The target is a thiamin/hydroxymethyl pyrimidine-binding YkoF putative domain-containing protein: MISCQVALYPLATKEFDQVIVEALDAVKPLKEEGLTIEVGSMSTIFKGPDDLVWKAVRLLFDTAKQNGQQIVLNTQISNECGCDL

The starting design is a 92-residue minibinder: HRFSVEAVLRAMAEERKAIQRQLADAGPGERRQKLLQLIASQQLANELRRFSRRGSTVSAAELLGLVDRLPEADRPFLREFVRGALARVRAQ

Binder helices 1 and 2 face a site built from target strands (Q5, Y9, V72, Q76), loops (L11, S41, M42, L85) and helical segments (F16, D17, D84). All structures and binding outcomes here are predicted rather than measured. Every swap is in the binder, and each mutant is compared with the template, the best design so far.

## Mutant 1

Problem: What is the expected effect of A13G on binding?

Solution: A13G is expected to have little effect, so the template stays. In helix 1, alanine rests against target S41 and M42, which glycine only grazes. Binder K17 loses its salt bridge to target D17, while binder A24 meets target T13. The methyl group appears dispensable.

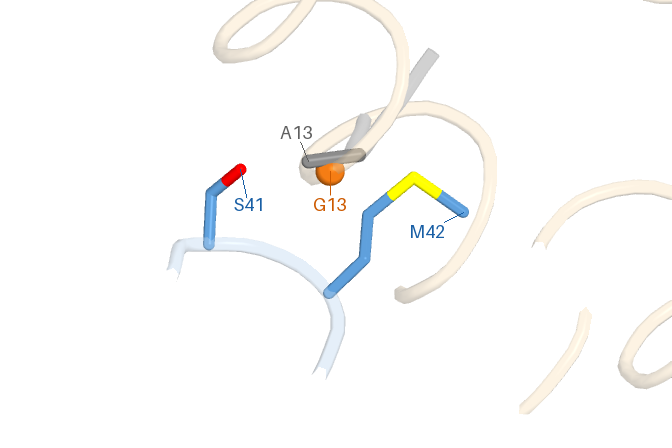
A13G beside target S41 and M42, with the old side chain gray, the new one orange and target residues blue. Here and below, any dashes link polar atoms that lie close in one sampled model; the text follows the consensus of the predictions, so the two can differ.

## Mutant 2

Problem: Does R16L with A45F improve or worsen binding?

Solution: The pair worsens predicted binding. In helix 1, leucine still touches target M42 but cannot make arginine's hydrogen bonds to target Y9 and the M42 backbone. In helix 2, phenylalanine gives up alanine's contact with M42 and only brushes target S41. Either swap could be responsible.

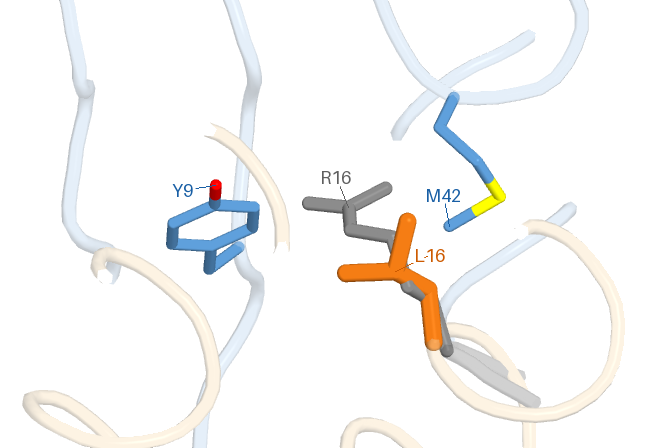
R16L beside target Y9 and M42.

## Mutant 3

Problem: Good or bad for binding: A13T?

Solution: Neither, by prediction, so A13 stays. Threonine's hydroxyl hydrogen-bonds to target S41, but binder positions 12 and 13 lose their packing against target M42. The gains and losses may cancel.

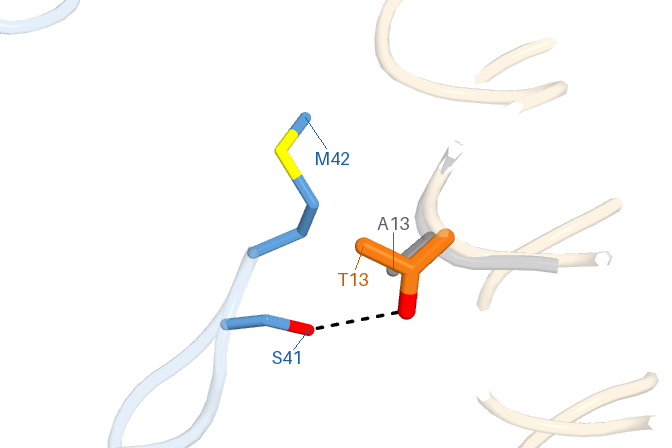
A13T near target S41 and M42.

## Mutant 4

Problem: What happens to affinity when L38I and Q43F are introduced?

Solution: Predicted affinity falls. In the template's helix 2, L38 lies against target Y9 and Q43 hydrogen-bonds to target Q76. The mutant cannot be placed reliably on the target, so its contacts offer no explanation and neither swap can be singled out.

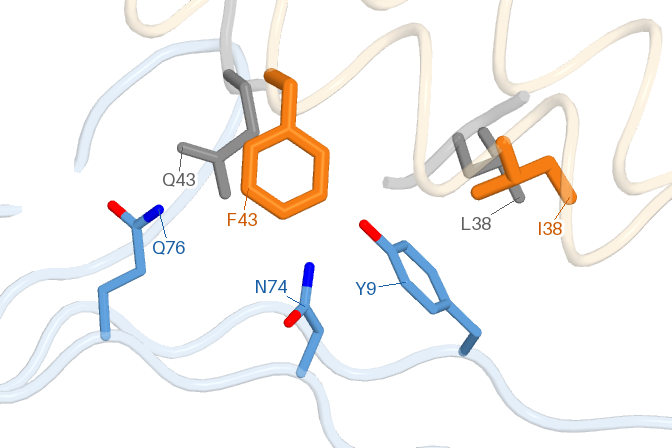
L38I and Q43F with target Y9, N74 and Q76.

## Mutant 5

Problem: How is Q42Y expected to affect binding?

Solution: It is expected to diminish binding. This helix 2 glutamine touches target Q5. Tyrosine also reaches target A7, M42 and S43 and hydrogen-bonds to the backbone of target V6 and T44. However, binder R16 loses its bond to the M42 backbone, and binder K17 its salt bridge. Accommodating the ring may cost more than the new contacts return.

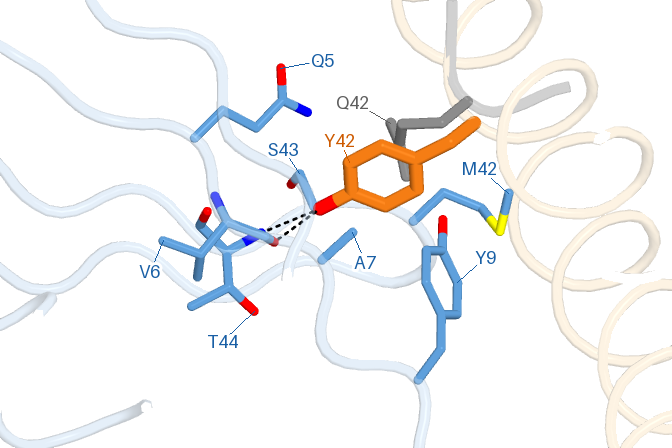
Q42Y among target Q5, V6, A7, M42, S43 and T44.

## Mutant 6

Problem: Does N46T improve or worsen binding?

Solution: It worsens modelled binding. Both residues touch target L85 from helix 2, but only asparagine hydrogen-bonds to target Q5. The shorter, branched threonine probably cannot reach that partner.

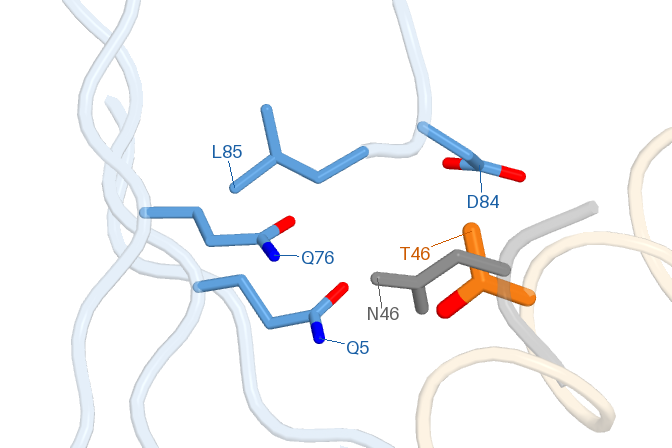
N46T with target Q5, Q76, D84 and L85.

## Mutant 7

Problem: Good or bad for binding: R16K?

Solution: Good, by prediction, and R16K enters the template. Lysine keeps the hydrogen bond to target Y9 and the contact with target M42, gives up the bond to the M42 backbone, and settles against Y9. Binder Q42 now bonds to that backbone, and binder A24 meets target T13. A slimmer cation may fit better here while still donating a hydrogen bond.

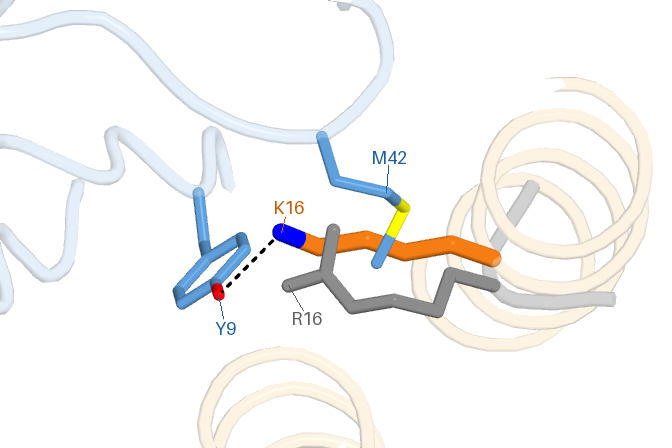
R16K beside target Y9 and M42.

## Mutant 8

Problem: What happens to affinity when R10N is introduced?

Solution: Computed affinity holds steady, and R10 stays. This helix 1 arginine only skims target S41, whereas asparagine hydrogen-bonds to it. As with A13T, a new bond to S41 brings no evident benefit, perhaps because water serves that serine equally well.

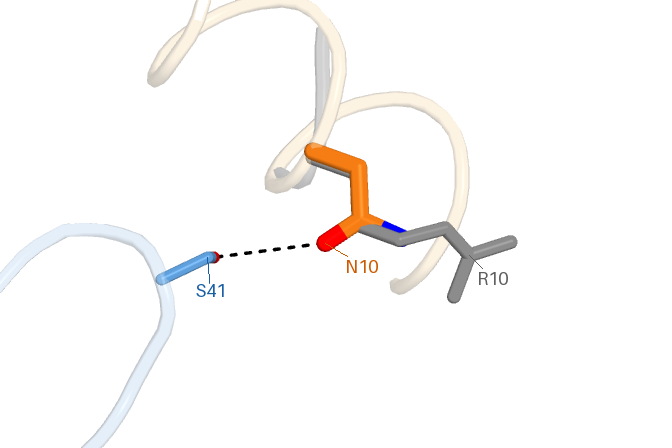
R10N next to target S41.

## Mutant 9

Problem: What is the expected effect of K16M?

Solution: K16M is expected to diminish binding. Methionine still touches target M42 but loses both the hydrogen bond and the packing with target Y9. Binder M12 and A13 also lose their hold on M42. Methionine is about as long as lysine, which suggests that the charged, hydrogen-bonding tip matters.

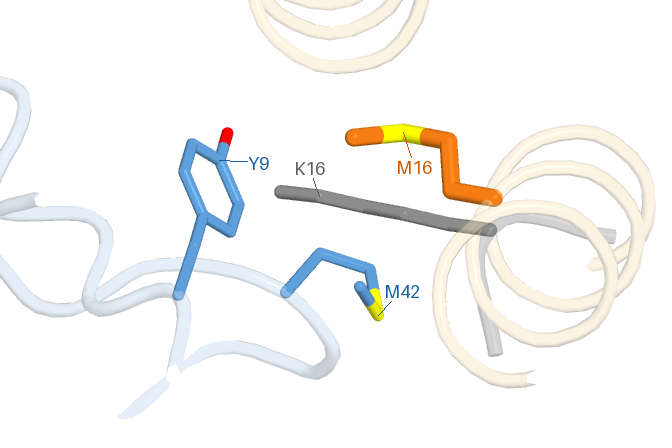
K16M beside target Y9 and M42.

## Mutant 10

Problem: Does L23Y improve or worsen binding?

Solution: It worsens predicted binding greatly. Tyrosine touches target L11 from helix 1, as leucine does, but binder R31 parts from L11 and binder L35 from target Y9. Although hydrogen bonds form elsewhere, the larger ring may crowd these helix 2 residues out of place.

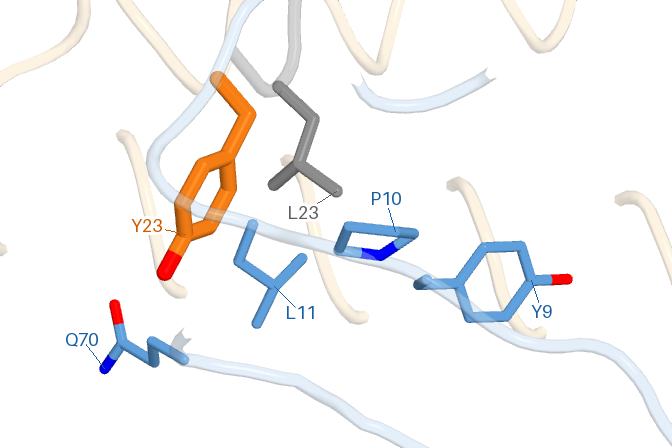
L23Y with target Y9, P10, L11 and Q70.

## Mutant 11

Problem: Good or bad for binding: Q20V?

Solution: Bad, as modelled. In helix 1, glutamine lies against target F16 and hydrogen-bonds to the backbone of target P10. Valine keeps only the F16 contact. It seems too short to replace the lost bond with new packing.

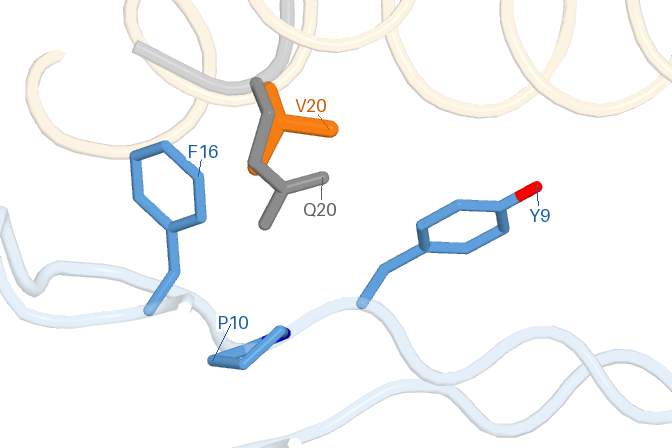
Q20V near target Y9, P10 and F16.

## Mutant 12

Problem: What happens to affinity with L9M?

Solution: Predicted affinity holds steady, and the template is unchanged. Leucine leans on target M42 from helix 1, whereas methionine lets go and bonds to target S41 through its own backbone. That side-chain contact apparently contributes little.

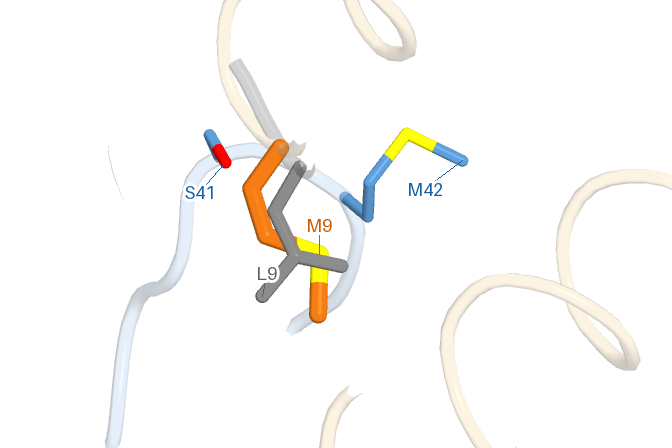
L9M beside target S41 and M42.

## Mutant 13

Problem: How is L38Y expected to affect binding?

Solution: It is expected to diminish binding sharply. Leucine sits against target Y9, and with tyrosine no reliable bound arrangement emerges. Without contacts to inspect, a lack of room is only a guess, though the mutant carrying L38I also suggests that shape matters here.

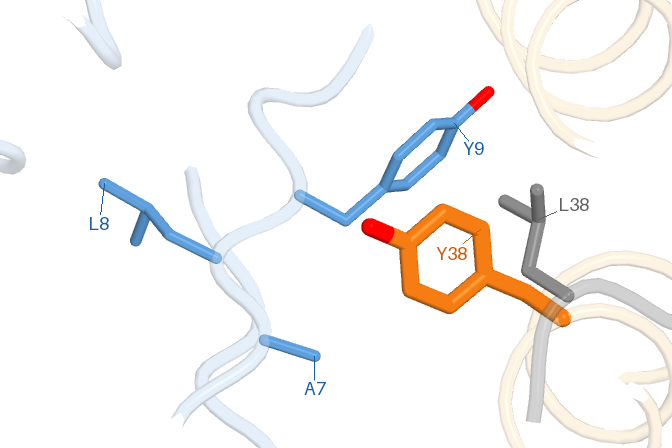
L38Y with target A7, L8 and Y9.

## Mutant 14

Problem: Does A45L improve or worsen binding?

Solution: It worsens computed binding. Alanine fits against target M42, while leucine finds no lasting contact, and binder M12 loses M42 too. The space probably suits a small residue, which would also fit the result for the pair containing A45F.

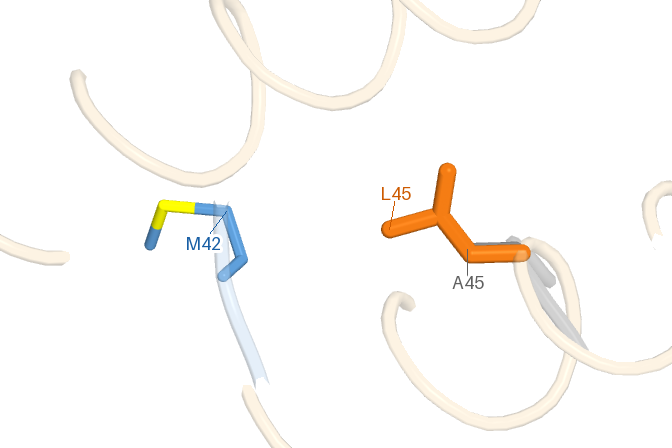
A45L next to target M42.

## Mutant 15

Problem: Good or bad for binding: Q20L?

Solution: Good, by prediction, and Q20L joins R16K in the template. Leucine forfeits the bond to the target P10 backbone but contacts target Y9 as well as F16. Binder K16 shifts from Y9 to bond with the target M42 backbone, and the backbone of binder L38 bonds to Y9. Reaching further than valine, leucine may offset the lost bond by bridging the aromatic rings.

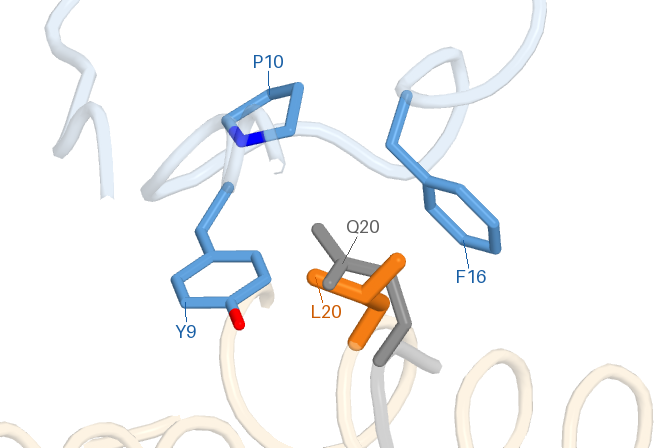
Q20L near target Y9, P10 and F16.

## Mutant 16

Problem: What happens to affinity when A24T is introduced?

Solution: Modelled affinity falls steeply. This helix 1 alanine nestles against target T13 and K14. Threonine instead touches target A12 and bonds to the T13 backbone, and binder D25 loses its salt bridge to K14. The branched side chain may spoil a close fit against this loop.

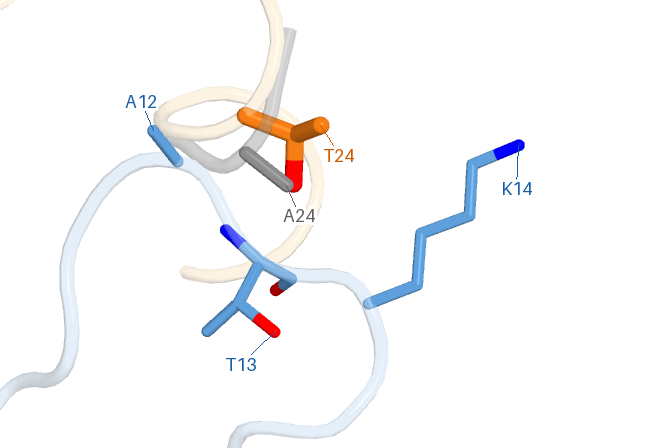
A24T with target A12, T13 and K14.

## Mutant 17

Problem: What is the expected effect of M12V with R49D?

Solution: The pair is expected to diminish binding greatly. In helix 1, valine loses methionine's contact with target M42. In helix 2, arginine lightly touches target Q5, I45 and D84, while aspartate holds no contact. Repulsion from the acidic D84 is plausible, but neither swap is tested alone.

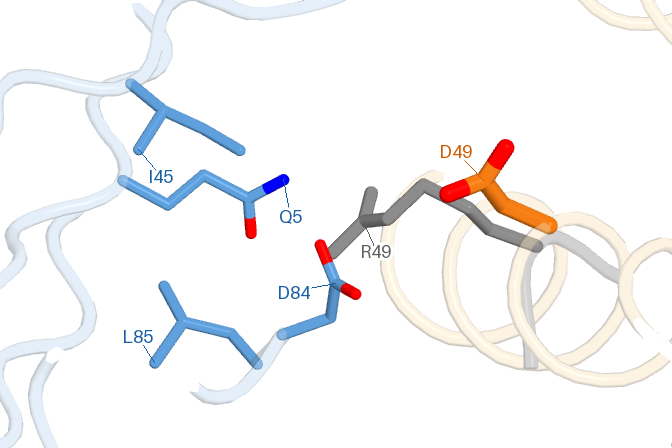
R49D among target Q5, I45, D84 and L85.

## Mutant 18

Problem: Does N46F improve or worsen binding?

Solution: It worsens predicted binding severely. Phenylalanine trades the hydrogen bond to target Q5 for contact with target L85, and binder Q42 comes away from target M42. N46T loses the same bond, so the amide probably matters, and the ring's bulk may add to the cost.

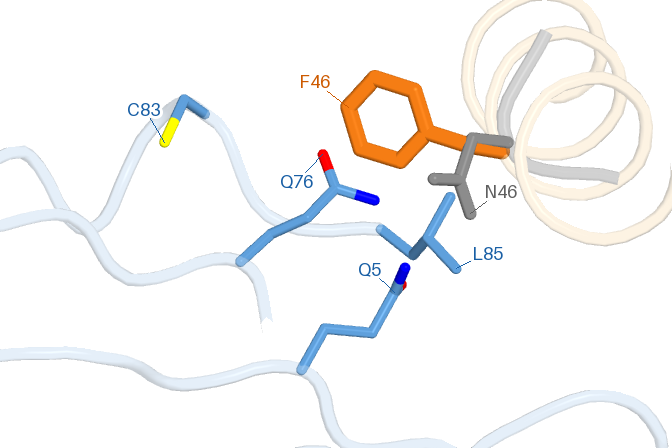
N46F with target Q5, Q76, C83 and L85.

## Mutant 19

Problem: Good or bad for binding: L9M with L23A?

Solution: Good, as computed, and both swaps are kept. Position 9 loses its backbone bond to target S41, and alanine only grazes target L11, where leucine packs. Binder M12 leaves target M42, but binder R31 bonds to the L11 backbone, binder L20 reaches target P10, and binder K17 forms a salt bridge with target D17. A smaller residue at 23 may let its neighbours approach. L9M alone is neutral on an earlier template, which points toward L23A without proving it.

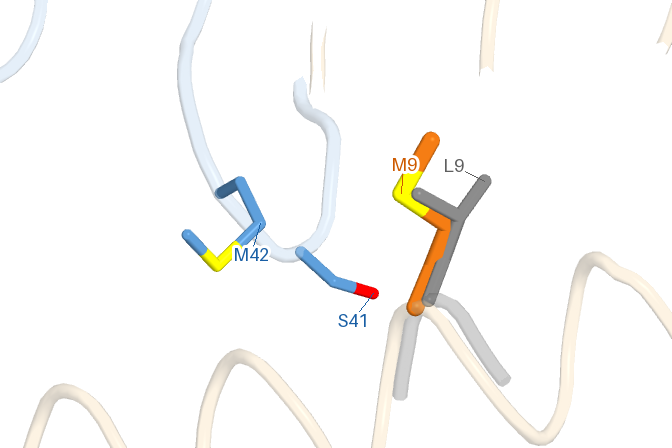
L9M near target S41 and M42.

## The resulting design

The best design overall carries L9M, R16K, Q20L and L23A, and is predicted to bind far better than the start: HRFSVEAVMRAMAEEKKAILRQAADAGPGERRQKLLQLIASQQLANELRRFSRRGSTVSAAELLGLVDRLPEADRPFLREFVRGALARVRAQ

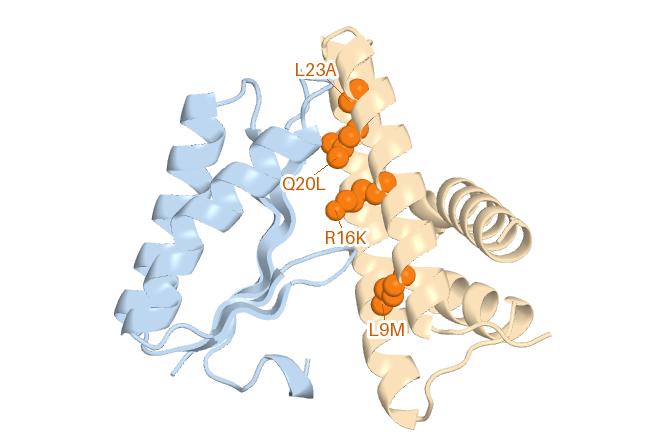
The whole final complex, with the target pale blue, the binder pale orange and side chains that differ from the start as orange spheres.

## What this target wants

The final interface is modelled with confidence, and the predictions favor closely fitted aliphatic side chains around target Y9, F16 and M42. On the binder, that means leucine at 20 and 38 and alanine at 45. Beside the target loop from L11 to K14, they favor alanine at binder position 24 and probably at 23.

Among polar binder residues, they favor lysine at 16, able to bond with target Y9 or the M42 backbone, and asparagine at 46, facing target Q5. Binder K17 and D25 form salt bridges with target D17 and K14, though neither is tested by a swap. Binder positions 9, 10 and 13 tolerate the changes tried.

The predictions disfavor aromatic rings at binder positions 23, 38, 42 and 46, added bulk at 24 and 45, valine at 20, threonine at 46 and a nonpolar residue at 16. Across these mutants, a side chain that fits its space and preserves its neighbours' contacts appears to matter more than an extra hydrogen bond.